A lone phenylalanine is the only aromatic residue in this site on ParE, a plasmid stabilization protein from Sphingomonas. It sits on a helix, near leucines, arginines and a strand at the start of the chain. The binder is a nanobody, numbered sequentially, with binding loops CDR1, CDR2 and CDR3. All structures and outcomes here come from a prediction model rather than experiment, and real binding may differ.

Target sequence: MARLRISRLAGGDLDEIRVVGEERFGPAATLRHLGSLGRAFDLLRDQPLAGQARPEYGEGIRSITRRPHRILYRLVHGEVEIVRVIHAARDARLDLTDDE

Starting nanobody: QVQLQESGGGTVQPGGSLKLSCSAAPELFRRIYSHGWFRQAPGQEREFVAGIKSLGDKTYYADSVKGRFTISRDNAMNAVYLQMNSVKAEDTAVYYCAAQTGDGTVDDDKYYDYWGQGTQVTVSS

The two are predicted to dock like this:
Amino acid sequence: MARLRISRLAGGDLDEIRVVGEERFGPAATLRHLGSLGRAFDLLRDQPLAGQARPEYGEGIRSITRRPHRILYRLVHGEVEIVRVIHAARDARLDLTDDE
Amino acid sequence: QVQLQESGGGTVQPGGSLKLSCSAAPELFRRIYSHGWFRQAPGQEREFVAGIKSLGDKTYYADSVKGRFTISRDNAMNAVYLQMNSVKAEDTAVYYCAAQTGDGTVDDDKYYDYWGQGTQVTVSS
Repeated sequence: MARLRISRLAGGDLDEIRVVGEERFGPAATLRHLGSLGRAFDLLRDQPLAGQARPEYGEGIRSITRRPHRILYRLVHGEVEIVRVIHAARDARLDLTDDE
Repeated sequence: QVQLQESGGGTVQPGGSLKLSCSAAPELFRRIYSHGWFRQAPGQEREFVAGIKSLGDKTYYADSVKGRFTISRDNAMNAVYLQMNSVKAEDTAVYYCAAQTGDGTVDDDKYYDYWGQGTQVTVSS
């Protein structure tokens, strides 16, 4: 079972998902969706290669989807690093490199 | 500098209640996968008390505190709380808040990269 880590950018993404979700759908629905994302992270620990390879986002980047979001991750020194969690309709390279 | 800070420790009578708080720097709080409370009494090893995962808020408790303590997470305050009810003499200890940005086992202190300085809880008549 690989270890999993949340990057700084992914942490921000998850916080935004929580804030927007609570505003639009209420806290209970948002908590359930965040739980679904957490279970996807559990899957990635067990099966790090379960996601689709996404070299267009960078070397080693892979993805899995939990609608409406897509989880972007990579393997670093035997760990799963969650790189971004983005809305699937906004799955563009610029979203991944939002450093500014 | 200070990444996690506990507050709320003190003296409480047996059967009483006390609420501990753990505030995190905002940048760290967004990355925390699991928060934990640990405690250590003089001459004893540090032991797990309670933990909470940031995604879905699933909670975990040591058997010794189940039904008496409640852990909760407040995203607006970047904080985690430990509500201690029906306290006993055996709950006397220094309580540490801890956090990990990885997904190590929630009750194993070796997976926690960030630690508070500790706050003393004393249960006395």

At the outset, the nanobody's CDR1 lies against target Ile6 to Asp15, CDR2 faces the helical surface around target Phe41, and CDR3 runs along the strand holding target Leu4. Each design is compared with the parent, the best sequence so far. Mutations always refer to the nanobody.

## Design 1: position 55

What happens on mutating leucine 55 to valine in CDR2?

Result: Predicted binding is reduced. Leu55 nestles among target Leu14, Leu34, Gly38 and Phe41, whereas the valine variant cannot be placed reliably. The shorter side chain probably falls short of this hydrophobic patch.

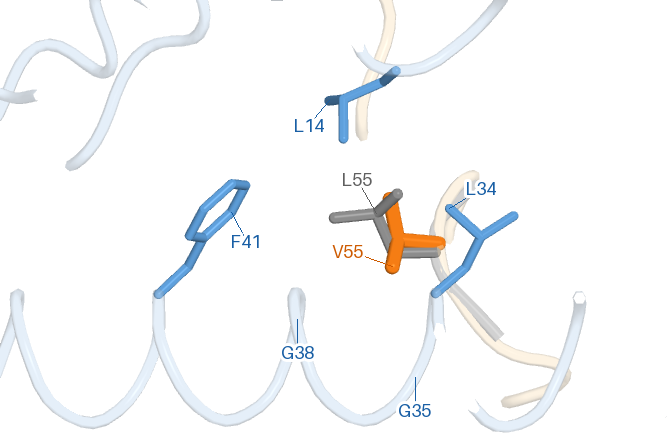
Leucine 55 to valine, overlaid on the parent's pose near target Leu14, Leu34 and Phe41, with the old side chain gray, the new orange and the target blue. Here and below, any dashes link polar atoms that lie close in one sampled model; the text goes by what most predictions agree on, which may be fewer bonds.

## Design 2: position 100

Does mutating glutamine 100 to glutamate in CDR3 matter?

Result: Predicted binding is essentially unchanged, and the parent stays. Neither side chain keeps hold of the target, so the added charge apparently has no partner.

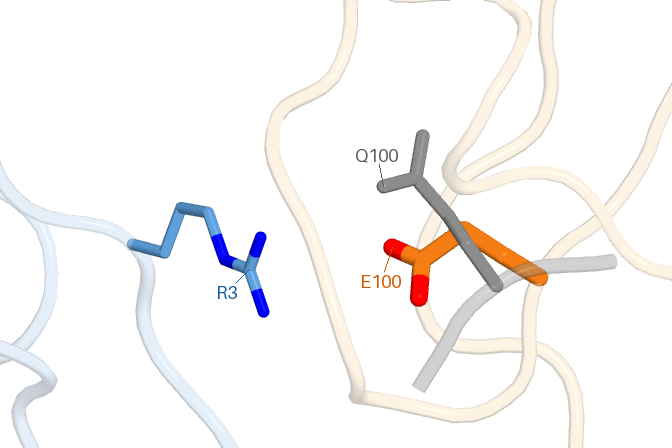
Glutamine 100 to glutamate, with target Arg3.

## Design 3: positions 33 and 111

What about tyrosine 33 to leucine in CDR1, with tyrosine 111 to aspartate in CDR3?

Result: The modelled interface improves, and this becomes the parent. Leu33 keeps the tyrosine's contact with target Ile6 and adds Phe41, while position 111 only grazes target Arg3 before and after. The backbone of nanobody Asp103 also gains a hydrogen bond to target Arg45. Better hydrophobic fit is plausible, but the mutations cannot be credited separately.

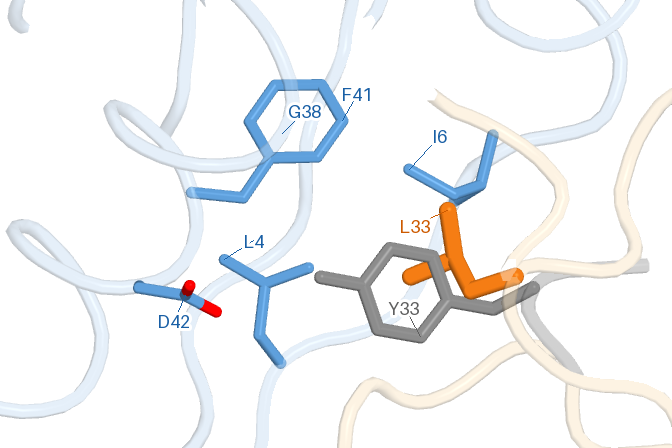
Tyrosine 33 to leucine, with target Leu4, Ile6 and Phe41.

## Design 4: positions 31 and 33

How does CDR1 take arginine 31 to serine plus leucine 33 to isoleucine?

Result: The calculation strongly disfavors the pair. In the parent, nanobody Arg31 hydrogen-bonds to the backbone of target Ile6 and rests against Arg8, while Leu33 touches target Ile6 and Phe41. The variant has no dependable placement. Serine's short reach or isoleucine's branching near the backbone could be responsible.

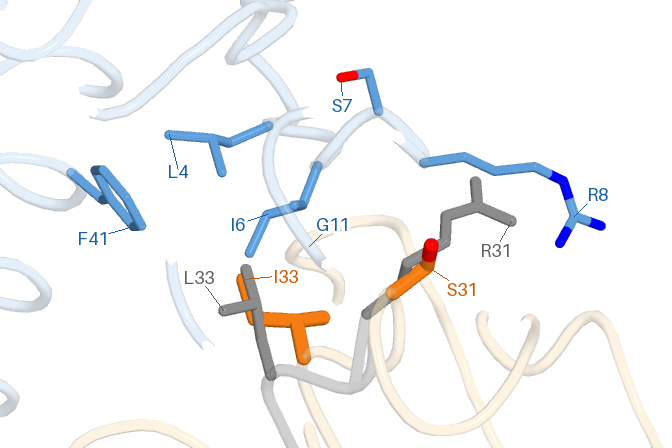
Arginine 31 to serine and leucine 33 to isoleucine, with target Ile6, Arg8 and Phe41.

## Design 5: position 103

What follows from aspartate 103 to serine in CDR3?

Result: The modelled interface deteriorates. Asp103 pairs its backbone with target Leu4 and forms a salt bridge with Arg45, though it sits near the like-charged Asp42. With serine, the docking becomes uncertain, perhaps because this parent depends on the salt bridge.

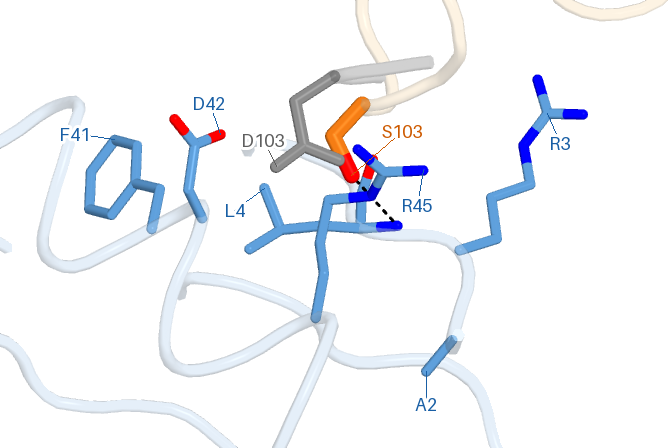
Aspartate 103 to serine, with target Leu4, Asp42 and Arg45.

## Design 6: position 56

How does glycine 56 to phenylalanine fare in CDR2?

Result: Predicted binding is sharply reduced. Gly56 skims target Leu31, Leu34 and Gly35, and no clear binding mode emerges with the ring. The helix may pass too close to leave room for it.

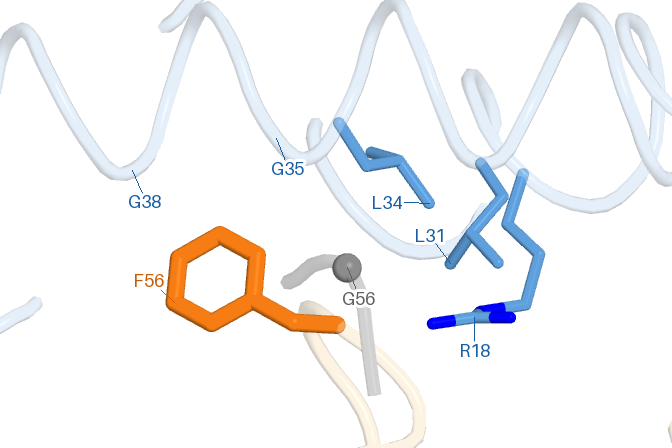
Glycine 56 to phenylalanine, with target Leu31, Leu34 and Gly35.

## Design 7: position 102

What does glycine 102 to tryptophan do in CDR3?

Result: The calculation shows no real preference, so the parent is kept. Glycine brushes target Arg3, Leu4 and Arg5, whereas tryptophan leans on Arg3. That gain may be offset by packing lost between nanobody Leu33 and target Phe41, and between nanobody Asp103 and target Leu4.

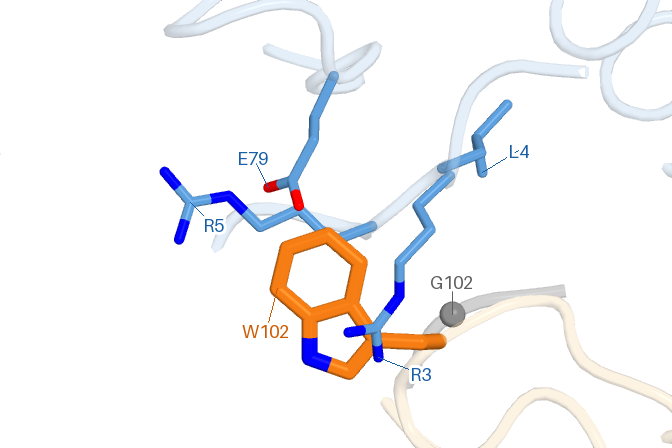
Glycine 102 to tryptophan, with target Arg3, Leu4 and Arg5.

## Design 8: position 55

What if the CDR2 mutation is leucine 55 to phenylalanine?

Result: Predicted binding is improved, giving a new parent. Leucine touched target Leu34, Gly38 and Phe41 in the parent; the ring gives up Gly38 but adds Ile6 and Leu14. It appears to fill the patch more fully, consistent with the decline seen for valine. Nearby, nanobody Leu33 shifts from target Phe41 to Leu4, and framework Asn75 gains a hydrogen bond to target Arg18.

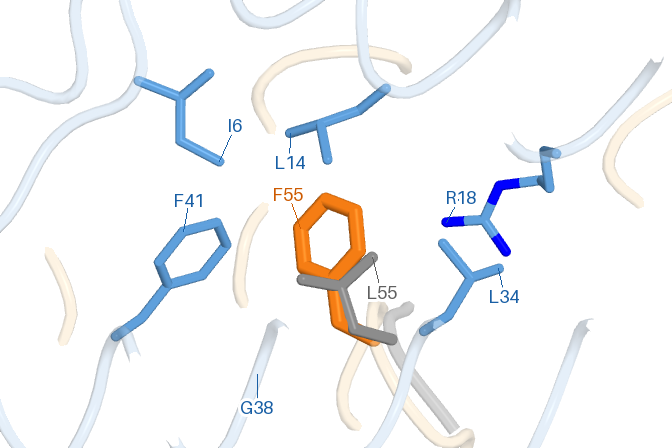
Leucine 55 to phenylalanine, with target Ile6, Leu14, Leu34 and Phe41.

## Design 9: positions 31 and 55

What comes of arginine 31 to leucine together with phenylalanine 55 to glutamate?

Result: The modelled interface deteriorates severely, leaving no trustworthy arrangement. Leucine cannot supply the hydrogen bond from nanobody Arg31 to the target Ile6 backbone, and glutamate puts a charge where the ring met target Ile6, Leu14, Leu34 and Phe41. Burying a charge is usually costly, but either mutation could contribute.

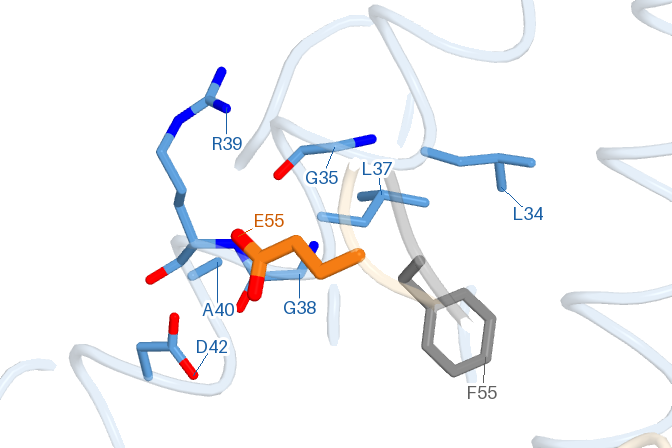
Phenylalanine 55 to glutamate, overlaid on the parent's pose, with target Leu34, Gly38 and Asp42.

## Design 10: position 103

How does aspartate 103 to serine fare in the current parent?

Result: The calculation favors it, and it is carried forward. Serine keeps the backbone pairing with target Leu4, adds a hydrogen bond to that backbone, and replaces the Arg45 salt bridge with a hydrogen bond. Repulsion from target Asp42 disappears. Only Phe55 distinguishes this from design 5, so firmer anchoring by the ring may make the salt bridge dispensable.

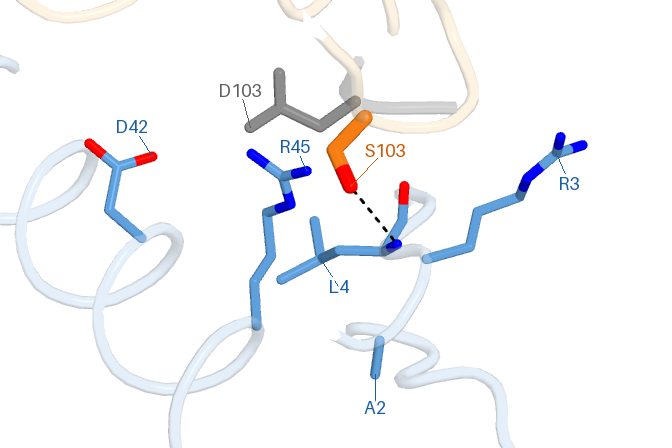
Aspartate 103 to serine, with target Leu4, Asp42 and Arg45.

## Design 11: position 54

What is the effect of serine 54 to alanine in CDR2?

Result: Predicted binding is greatly reduced. The backbone hydrogen bond from Ser54 to target Arg18 fades to a glancing contact, and nanobody Arg31 leaves target Ile6 and Ser7. Alanine has the same backbone, so the hydroxyl may act indirectly by shaping the loop.

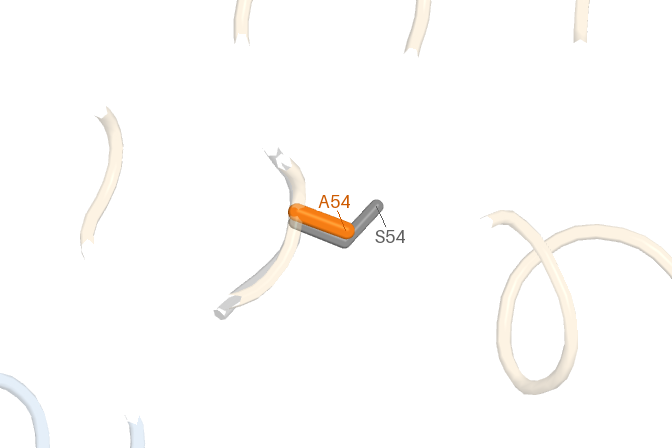
Serine 54 to alanine, with no target residue near enough to draw.

## Design 12: positions 30 and 57

What about arginine 30 to tyrosine in CDR1, with aspartate 57 to glutamate in CDR2?

Result: The pair is heavily disfavored by the calculation. Tyr30 keeps arginine's contacts with target Gly11 and Asp15, even hydrogen-bonding to Asp15, and Glu57 still meets target Leu31. The losses lie elsewhere: nanobody Ser54 and Asn75 stop hydrogen-bonding to target Arg18, and nanobody Arg31 leaves target Ile6. Which mutation causes this is unclear.

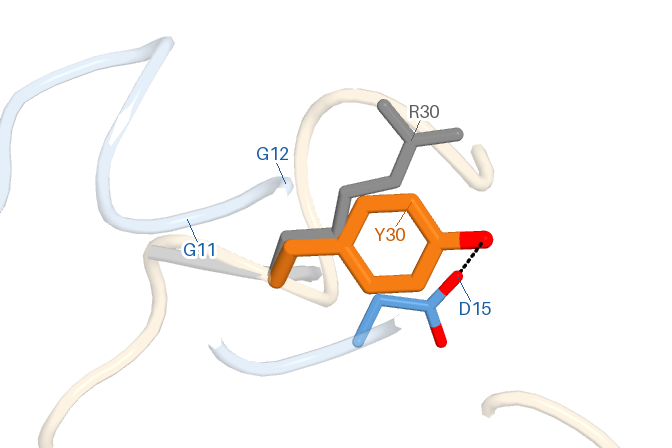
Arginine 30 to tyrosine, with target Gly11, Gly12 and Asp15.

## Design 13: positions 102 and 104

How does CDR3 respond to glycine 102 to tryptophan plus glycine 104 to aspartate?

Result: Predicted binding drops steeply. Gly102 lightly touches target Arg3 and Leu4, and Gly104 target Arg45, but the variant's position is unresolved. Tryptophan alone was neutral in an earlier parent, which casts suspicion on Asp104, or on losing both flexible glycines, without settling the matter.

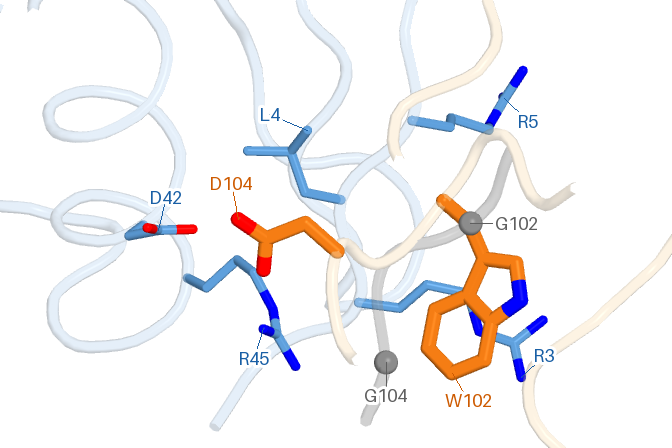
Glycine 102 to tryptophan and glycine 104 to aspartate, overlaid on the parent's pose, with target Arg3, Leu4 and Arg45.

## Design 14: position 56

What does glycine 56 to leucine bring to CDR2?

Result: The modelled interface deteriorates markedly. Glycine's light contact with target Leu31, Leu34 and Gly35 gives way to an uncertain placement, as with phenylalanine. Space may be tight, or the turn may need a backbone shape that glycine adopts most easily.

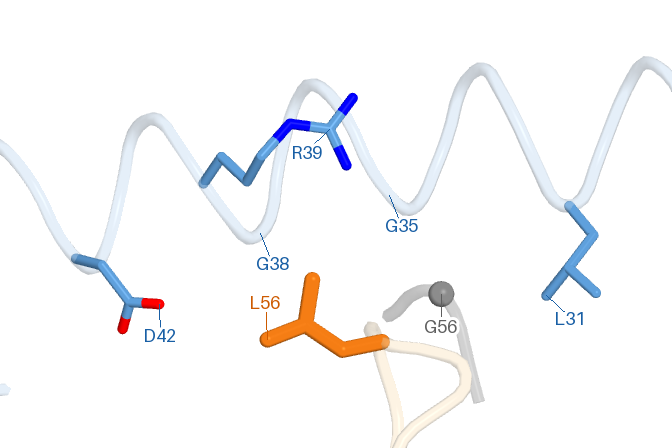
Glycine 56 to leucine, with target Leu31, Gly35 and Gly38.

## Design 15: position 54

How does serine 54 to arginine compare?

Result: The calculation strongly disfavors it and finds no convincing complex. Arginine brings bulk and positive charge to a position whose backbone bonds to target Arg18. Since small, neutral alanine also did poorly, the loop may need serine itself.

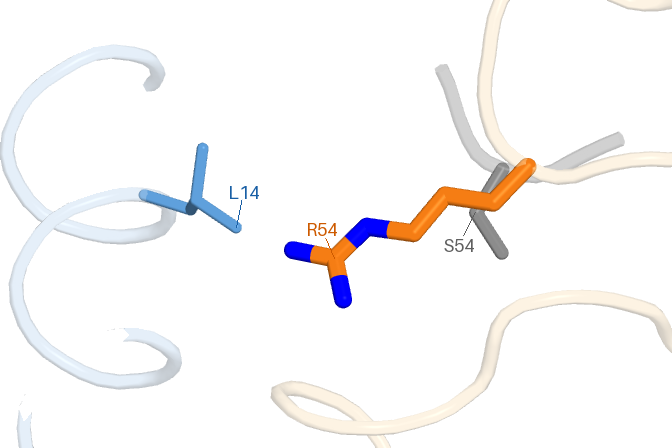
Serine 54 to arginine, with target Leu14.

## Design 16: position 102

What happens with glycine 102 to methionine?

Result: Predicted binding is greatly improved, and this design becomes the parent. Where glycine only grazed target Arg3 and Leu4, methionine lies against both and reaches Arg5 and Glu79. Nanobody Asn75 also gains a hydrogen bond to target Asp15. A flexible chain can probably follow the nonpolar stems of these charged residues better than the rigid tryptophan, although that was tested in other parents.

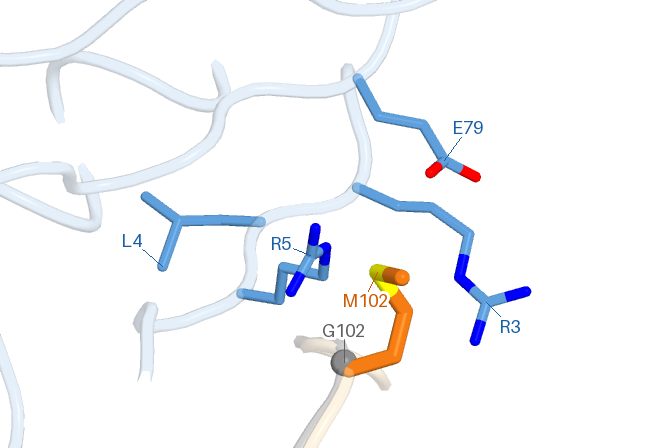
Glycine 102 to methionine, with target Arg3, Leu4, Arg5 and Glu79.

## Design 17: position 57

What follows from aspartate 57 to tyrosine in CDR2?

Result: Predicted binding is reduced. Both residues touch target Leu31, but target Arg18 loses its hydrogen bond with nanobody Ser54 and its packing with Phe55. The ring may displace the loop, a cost apparently not repaid by separating Arg18 from the like-charged nanobody Arg73.

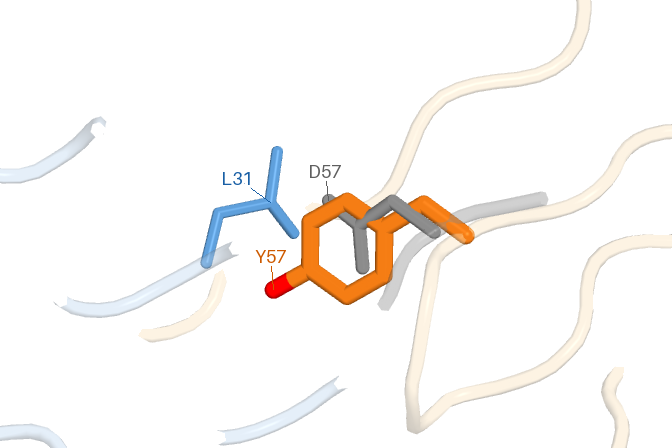
Aspartate 57 to tyrosine, with target Leu31.

## Design 18: positions 33 and 53

What about leucine 33 to tyrosine in CDR1, with lysine 53 to arginine in CDR2?

Result: The modelled interface deteriorates substantially. Tyr33 keeps target Leu4, trades Ile6 for Phe41 and hydrogen-bonds to Asp42. Lys53 had a salt bridge with that same Asp42, but Arg53 finds no lasting partner, and nanobody Phe55 loses target Arg18 and Leu34. Tyrosine may crowd its neighbors, or arginine may fit poorly.

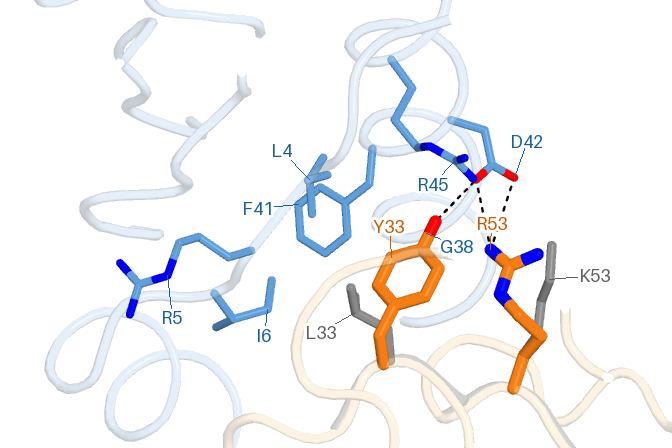
Leucine 33 to tyrosine and lysine 53 to arginine, with target Leu4, Ile6, Phe41 and Asp42.

## Design 19: position 31

What does arginine 31 to tryptophan do in CDR1?

Result: Predicted binding falls sharply. Arginine lies along target Ile6 and Ser7, while the tryptophan variant cannot be docked with confidence. The broad ring probably cannot follow the path of a slender, flexible chain.

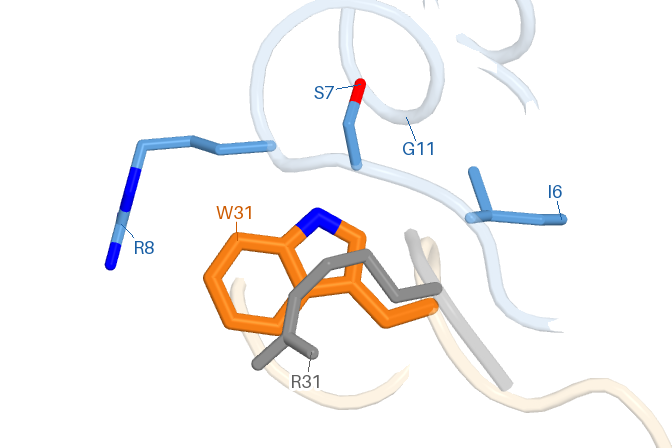
Arginine 31 to tryptophan, with target Ile6, Ser7 and Arg8.

## The resulting nanobody

Design 16 is the best overall, with a confidently modelled interface and predicted binding far better than at the start. It carries tyrosine 33 to leucine, leucine 55 to phenylalanine, glycine 102 to methionine, aspartate 103 to serine and tyrosine 111 to aspartate.

Final sequence: QVQLQESGGGTVQPGGSLKLSCSAAPELFRRILSHGWFRQAPGQEREFVAGIKSFGDKTYYADSVKGRFTISRDNAMNAVYLQMNSVKAEDTAVYYCAAQTMSGTVDDDKDYDYWGQGTQVTVSS

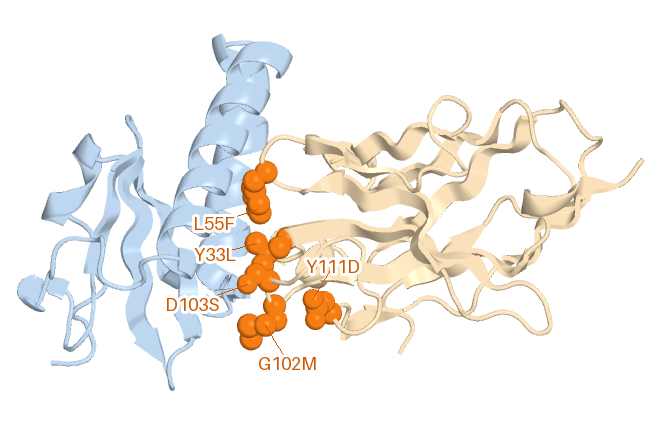
The final complex, with the target pale blue, the nanobody pale orange and the side chains that differ from the start as orange spheres.

## What this target wants

The predictions favor a large hydrophobic side chain at nanobody position 55, with phenylalanine covering target Ile6, Leu14, Leu34 and Phe41. Leu33 extends that packing to target Leu4, though its benefit was never isolated. Along the target's strand, they favor flexible methionine at position 102 and, once Phe55 is present, small, polar serine at 103 to hydrogen-bond with target Leu4 and Arg45.

Around this core, they favor keeping nanobody Arg31 against target Ile6 and Ser7, Ser54 and Asp57 in the loop beside target Arg18, and Gly56 next to the helix. Nanobody Arg30 and Lys53 form salt bridges with target Asp15 and Asp42 respectively, but neither was mutated alone.

The predictions argue against a smaller or probably a charged residue at nanobody position 55, bulk at 56, aromatic rings at 31 or 57, and replacing Ser54. They also caution against trusting a new hydrogen bond when the neighboring residues lose their hold on the target.